The starting design was a 64-residue helical minibinder against a DUF2859 domain-containing protein from Photobacterium, and it sat with its third and fourth helices laid on the target. All structures and outcomes described here were computed by structure prediction, and binding was never measured.

Target: MGKDRIAEAQGVIRFDRMSEIAKKAELEMHVKGDRQQLMKDALAAIFPVVTPSMKPKNGMTYTKLEKPLEGMTSSLAIIGSDQYSMQWLDANIKRFKRENVTVMLVDVHSDEQYANILERAQGLYVIPVNGQQIHDDTGLDYYPAYLTNLGFGQ

Starting design: MTKEELKKLVEKYPFEEVKEIMKGKGINIPEAIKNIVSLYQETDDEISKHKLIRLLLELAKIFQ

Modelled complex:
């Protein structure tokens, strides 16, 4: 049918790359190495997830937002894959589970890093996401950080 | 499993249930990889994206 044409019509460059991966996989399906390449290409289309406007920092104090964020009713934990983010996550894990905090992973470079972070998070949602919108809305330029509609800090 | 079936499962069920349903139906690995990545690129729902990445990680273990 022509269902893949909807993705092309929307102009998403990543769909064009995925179409090429699918075509290649069909042509070479009898070779084990080609299935491994399909997986590598798929992972490379997703990772890394990075946020150039944010950097790993420690010792940061609370910042109150000038205006409360509209529409934000829950708290977020903003982390990267750096060692301090991991220590910070470990130190706060019981609180985050009690408060149903969602973890936004704004810097992660591989599926292996992500898998390790998922194990450390003990069932918390850990969502790899470019944090540019968070930065634009709040001025937050570091991780790890706890973010509410009123402000952010470590 | 079709792309639309996967989409409905990911939107409706927790990750562990989606994983078990896929295992029960049997997995065509090239088809599953293609569908996961396609849905990942199309969806705006972060919870669904989380489930899709985790499914891809489960498939990646097969190649290790």
């Amino acid at each position: 049918m022509g269902k893949d044409r909807i993705a092309e019509a929307q102009g998403v460059i990543r769909f064009d790359r995925m179409s090429e991966i699918a075509k290649k996989a069909e042509l070479e399906m009898h070779v084990k190495g080609d299935r491994q390449q399909l997986m590598k290409d798929a992972l490379a289309a997703i990772f890394p997830v990075v946020t150039p406007s944010m950097k790993p920092k420690n010792g940061m104090t609370y910042t109150k937002l000038e205006k409360p964020l509209e529409g934000m009713t829950s708290s977020l934990a903003i982390i990267g894959s750096d060692q301090y983010s991991m220590q910070w996550l470990d130190a706060n894990i019981k609180r985050f589970k009690r408060e149903n905090v969602t973890v936004m992973l704004v810097d992660v470079h591989s599926d292996e890093q992500y898998a390790n972070i998922l194990e450390r998070a003990q069932g918390l949602y850990v969502i790899p996401v470019n944090g540019q919108q968070i930065h634009d809305d709040t001025g937050l330029d570091y991780y790890p950080a706890y973010l509410t509609n009123l402000g952010f800090g470590q | 499993m079709t792309k639309e079936e996967l989409k409905k499962l990911v939107e409706k069920y927790p990750f562990e249930e989606v994983k078990e349903i896929m295992k029960g139906k049997g997995i065509n690995i090239p088809e599953a990889i293609k569908n996961i990545v396609s849905l990942y690129q199309e969806t705006d729902d972060e919870i669904s994206k989380h489930k899709l990445i985790r499914l891809l990680l489960e498939l990646a273990k097969i190649f290790q």

The binder's helix 3 rested on a target helix, at Leu38, Met39, Ala42 and Ile46. Helix 4 lay along that same target helix and also reached a second one, bearing Asp111, Tyr114, Ala115 and Leu118, as well as the target strand around Ile127.

Round 1 made the mutation Ile47→Leu in helix 4, where the isoleucine leaned on the target's Tyr125. It was predicted to be neutral. Leucine met the same tyrosine, suggesting that the branching of this side chain mattered little, and Ile47 stayed.

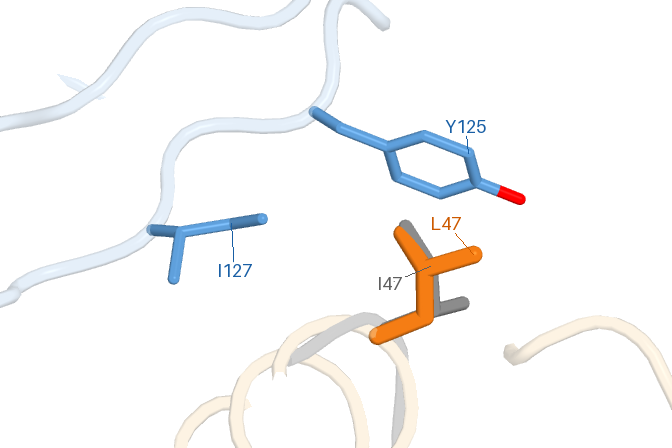
Ile47→Leu, with the old side chain in gray, the new one in orange, and target residues Tyr125 and Ile127 in blue. Here and below, any dashes link polar atoms that lie close in one sampled model; the text counts only contacts that most of the models share.

Round 2 tried Lys34→His in helix 3, at a lysine with no steady partner on the target. The modelled interaction got weaker, so the lysine was kept. The variant could not be placed on the target with confidence, and the contacts did not explain why.

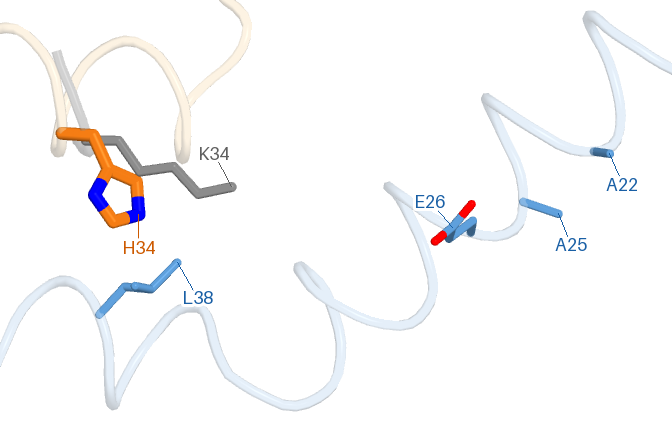
Lys34→His, with target residues Ala22, Ala25, Glu26 and Leu38.

In round 3, Phe63→Ile replaced a ring near the end of helix 4 that lay against the target's Arg35, Gln36 and Met39. The result was a large predicted gain, and this variant became the working design. Isoleucine touched the same residues, so the likely difference was fit: a compact aliphatic group may sit more easily on this helical surface than a broad, rigid ring.

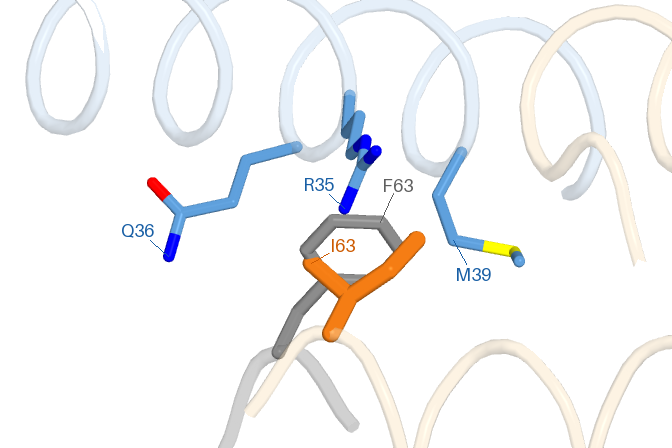
Phe63→Ile beside target residues Arg35, Gln36 and Met39.

Round 4 introduced Ile53→Glu in helix 4, where the isoleucine nestled among the target's Ile46, Tyr114 and Pro128. This was predicted to be severely damaging and was discarded. The binder adopted a different pose, with Glu53 against the target's Arg35, Leu38 and Met39. The original, largely nonpolar site probably could not compensate a carboxylate for losing its surrounding water.

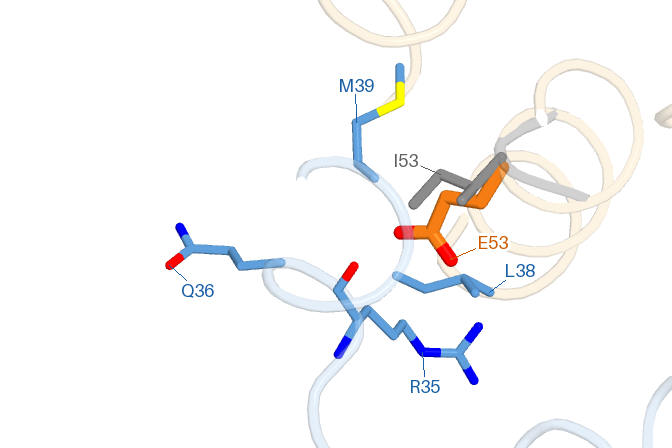
Ile53→Glu, with the old binder laid onto the new pose, and target residues Arg35, Gln36, Leu38 and Met39.

Ile29→Ala, in round 5, shortened a helix 3 side chain that rested on the target's Arg35. The mutation was predicted to be harmful, and Ile29 remained. Alanine made no lasting contact, presumably because a methyl group could not reach the hydrocarbon portion of the arginine.

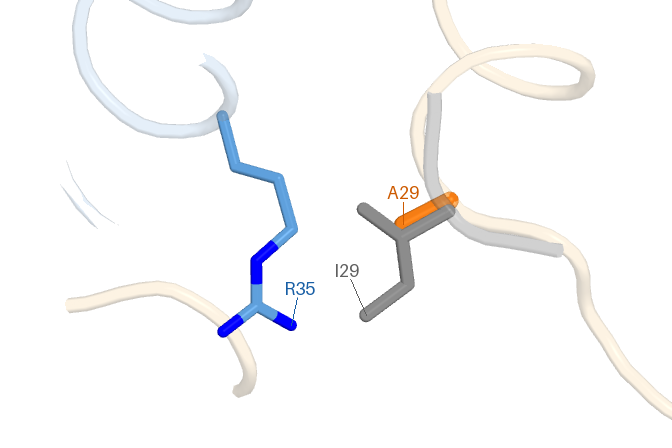
Ile29→Ala and the target's Arg35.

Round 6 tested Ala60→Lys in helix 4, where the alanine touched only the target's Met39. The modelled interaction got stronger, and Lys60 joined the working design. The lysine lay along the target's Met39 and Leu43 and formed salt bridges with its Asp111 and Glu112. A hydrocarbon stem with a positive tip seemed well matched to this border between nonpolar and acidic surfaces.

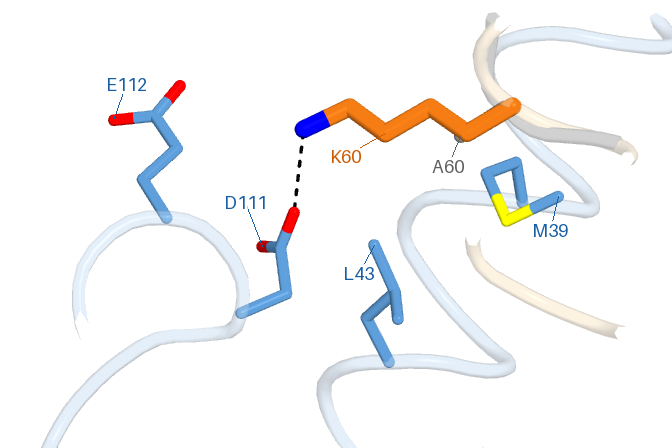
Ala60→Lys, with target residues Met39, Leu43, Asp111 and Glu112.

In round 7, Leu56→Pro changed a helix 4 residue seated on the target's Met39, Ala42 and Leu43. A large predicted loss followed, and leucine was retained. Proline only grazed Met39 and Leu43, although the binder's Pro30 picked up the target's Leu38. Besides covering less surface, proline lacks a backbone amide hydrogen and may have unsettled the helix.

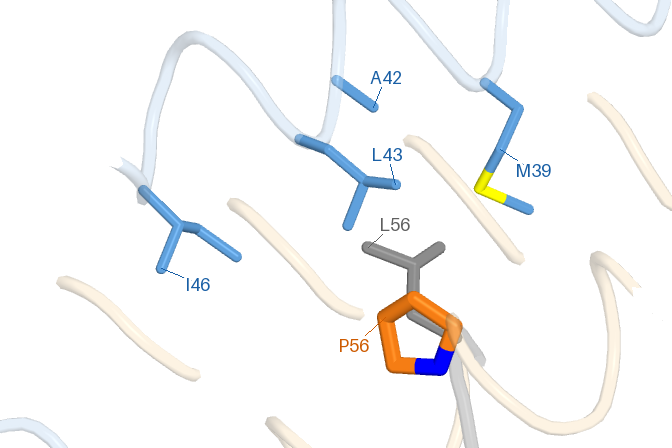
Leu56→Pro, with target residues Met39, Ala42, Leu43 and Ile46.

Round 8 made Glu46→Asp, at a helix 4 position touching the target's Ile127. It was predicted to be tolerated, without displacing the working design. Aspartate carried the same charge and still reached Ile127, so the extra methylene apparently contributed little.

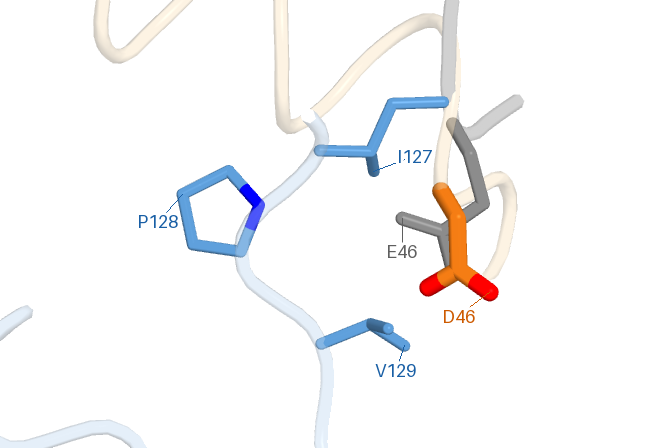
Glu46→Asp near target residues Ile127, Pro128 and Val129.

Round 9 brought Leu59→Met, at a helix 4 leucine that merely brushed the target's Met39. The modelled interaction was essentially unchanged, and Leu59 stayed. Methionine made the same glancing contact, as might be expected at the rim of an interface.

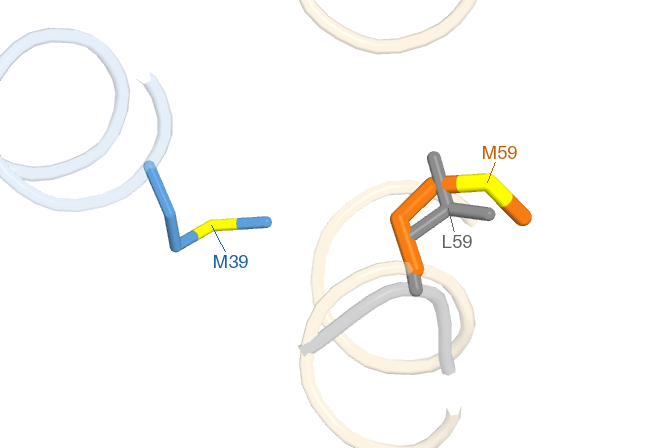
Leu59→Met and the target's Met39.

In round 10, Ile33→Leu altered a helix 3 residue lying on the target's Leu38 and Met39. The swap was predicted to be harmless but was not carried forward. Leucine kept both partners, suggesting that either isomer could cover this patch. Elsewhere, contacts were traded: the target's Leu38 met the binder's Pro30 instead of Lys34, and its Ile127 met the binder's His50 instead of Glu46. His50 also lost a hydrogen bond to the target backbone.

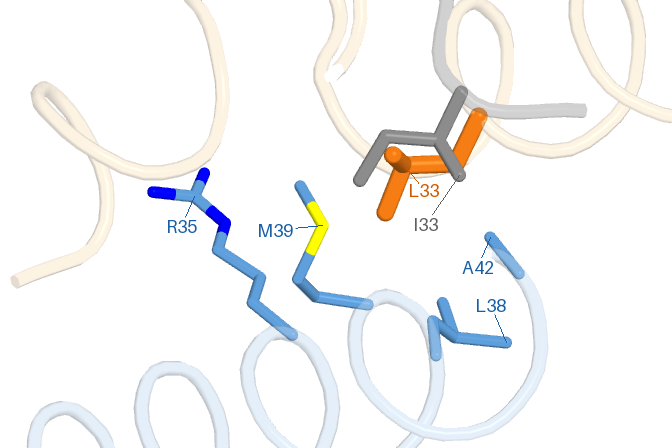
Ile33→Leu, with target residues Arg35, Leu38, Met39 and Ala42.

Round 11 tried Pro30→Glu in helix 3, where the proline skimmed the target's Arg35 and Leu38. This was predicted to be neutral, and the working design kept its proline. Glutamate made fuller contact with both and formed a salt bridge with Arg35, while the binder's His50 gained the target's Ile127. An ion pair at the edge of the interface may have offered little over contact with water.

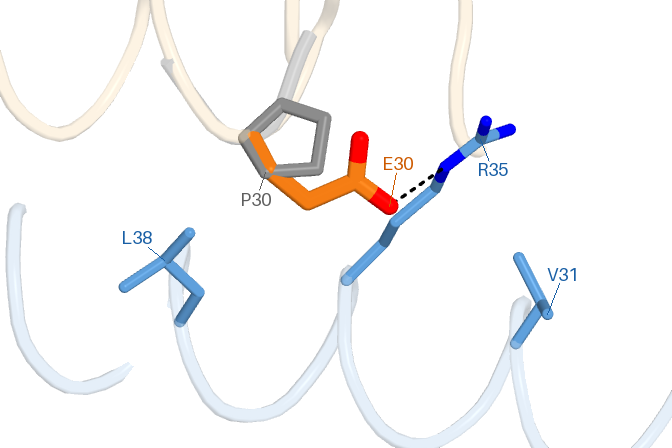
Pro30→Glu near target residues Val31, Arg35 and Leu38.

Round 12 applied Leu56→Trp to the helix 4 leucine that sat on the target's Met39, Ala42 and Leu43. It was predicted to be strongly deleterious and was dropped. No reliable pose emerged, leaving no new contacts to interpret, but the indole was plausibly too bulky for a space that accommodated leucine.

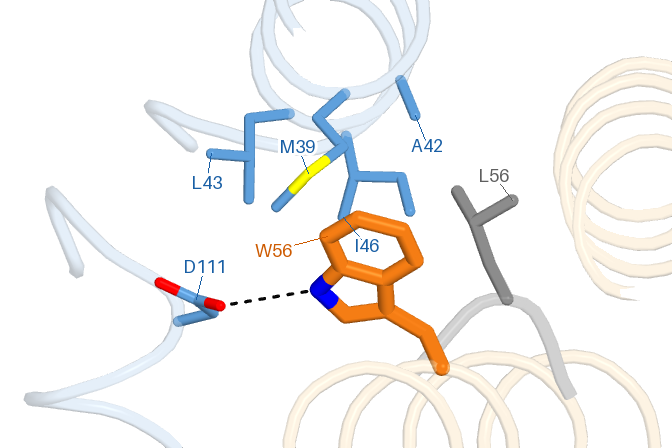
Leu56→Trp, with target residues Met39, Ala42, Leu43, Ile46 and Asp111.

In round 13, Lys60→Leu replaced the lysine that ran over the target's Met39 and Leu43 and paired with its Asp111 and Glu112. The modelled interaction got much weaker, so Lys60 stayed. Leucine touched only Met39, and the binder's Leu56 lost contact with the target's Leu43. Like alanine, leucine could form no salt bridges, and its branched bulk may also have disturbed the neighbouring packing.

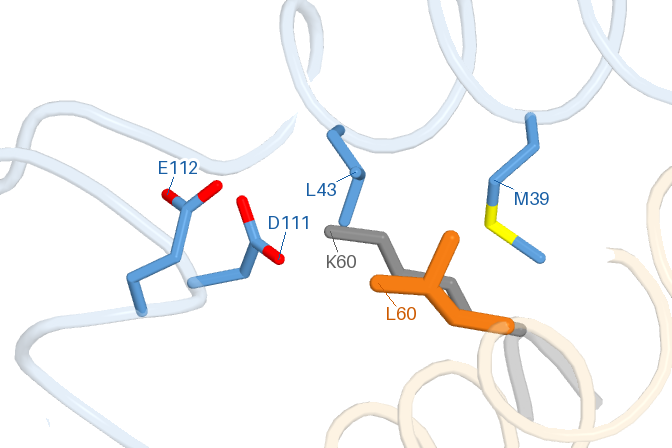
Lys60→Leu, with target residues Met39, Leu43, Asp111 and Glu112.

Ile33→Gly, in round 14, removed the helix 3 side chain covering the target's Leu38 and Met39. This was predicted to be very harmful, and isoleucine was kept. Glycine had no steady contact, and the binder's Lys34 also came away from Leu38. Since leucine had been tolerated here, the likely cause was lost hydrophobic bulk, perhaps compounded by glycine's tendency to loosen helices.

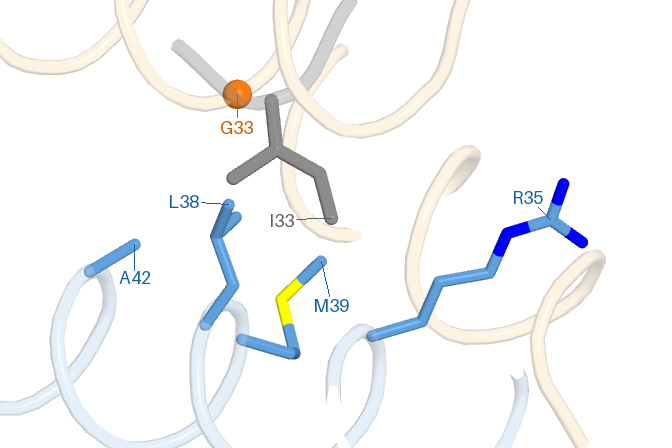
Ile33→Gly, with target residues Arg35, Leu38, Met39 and Ala42.

Round 15 made His50→Ser in helix 4. The histidine had leaned on the target's Tyr125 and hydrogen-bonded to its Tyr114 and the backbone of its Val126. The mutation was predicted to be beneficial and entered the working design. Serine gave up those contacts and lay against the target's Ile127. The binder's Arg54 gained the target's Tyr114, while the binder's Glu46 and Ile47 parted from Ile127 and Tyr125, respectively. A smaller residue may have let the helix settle more comfortably, though the contacts alone did not account for the result.

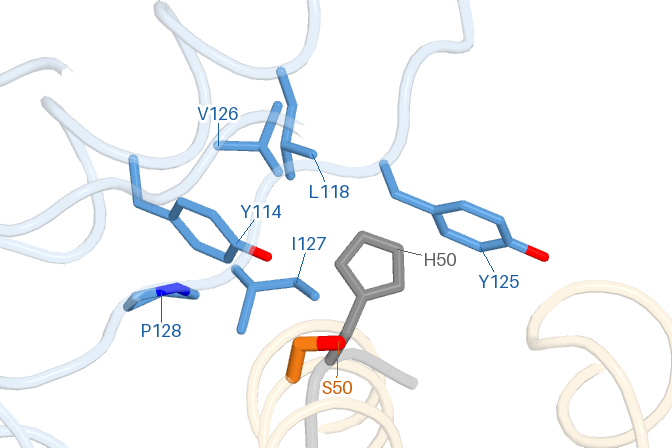
His50→Ser, with target residues including Tyr114, Tyr125, Val126 and Ile127.

In round 16, Ile63→Val trimmed the helix 4 side chain facing the target's Arg35, Gln36 and Met39. The modelled interaction held about steady, and Ile63 remained. Valine kept those partners, and the binder's Lys60 added packing against the target's Asp111. This was consistent with a site that preferred a compact, branched side chain to an aromatic ring.

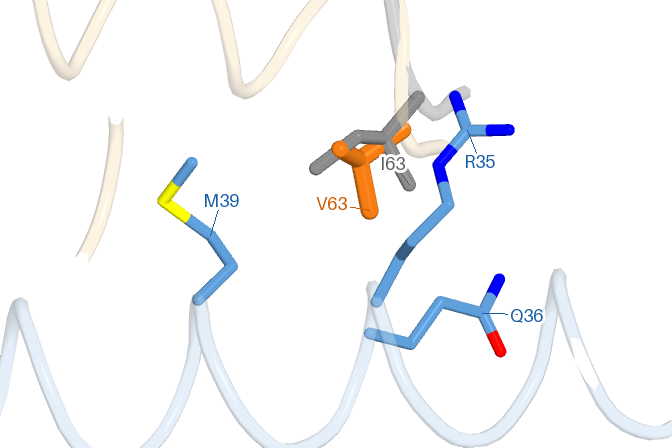
Ile63→Val beside target residues Arg35, Gln36 and Met39.

Round 17 tested Leu57→Glu in helix 4, where the leucine rested on the target's Asp111, Tyr114 and Ala115. The predicted loss was large, and the mutation was set aside. The pose shifted and left Glu57 without a steady partner. The binder's Arg54 lost the target's Tyr114 and Leu118, and its Lys60 lost the salt bridge to the target's Glu112. Glutamate probably both removed hydrophobic packing and was repelled by the nearby acidic residues.

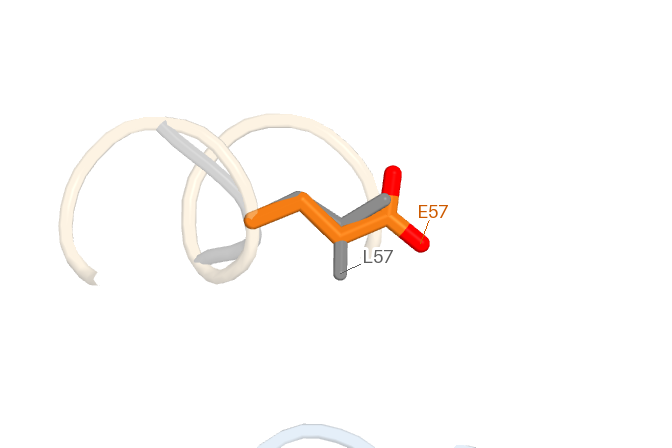
Leu57→Glu, with the old binder laid onto the new pose and no target residue close enough to be drawn.

The best design overall carried Phe63→Ile, Ala60→Lys and His50→Ser. Its interface was predicted with confidence, and its modelled interaction was much stronger than that of the starting design.

Final design: MTKEELKKLVEKYPFEEVKEIMKGKGINIPEAIKNIVSLYQETDDEISKSKLIRLLLELKKIIQ

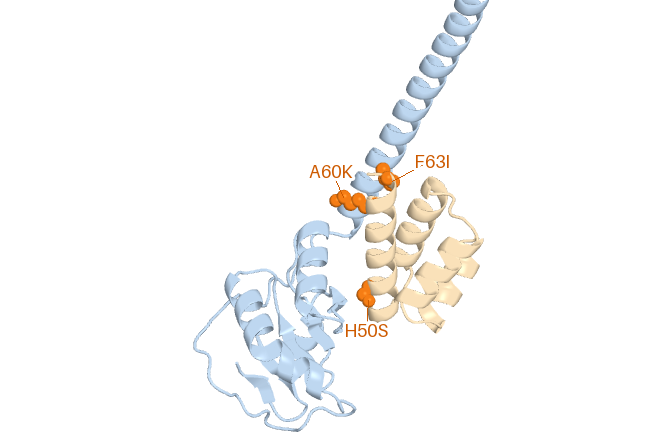
The final complex, with the target in pale blue, the binder in pale orange, and the changed side chains Ser50, Lys60 and Ile63 as orange spheres.

Taken together, the predictions favored a binder with medium-sized aliphatic side chains across the middle of the interface. On helix 4, these were Ile53 among the target's Ile46, Phe47, Tyr114 and Pro128, Leu56 on its Met39, Ala42 and Leu43, and Leu57 on its Asp111, Tyr114 and Ala115. On helix 3, they were Ile29 against the target's Arg35 and isoleucine or leucine at position 33 over its Leu38 and Met39. Around this core, the predictions favored isoleucine or valine at binder position 63, a small serine at 50, and a lysine at 60 to reach the target's Asp111 and Glu112. Binder positions 30, 46, 47 and 59 tolerated the one substitution tried at each.

The predictions argued against glutamate at binder positions 53 and 57, proline or tryptophan at 56, very small residues at 29 and 33, histidine at 34, phenylalanine at 63, and nonpolar replacements for the lysine at 60.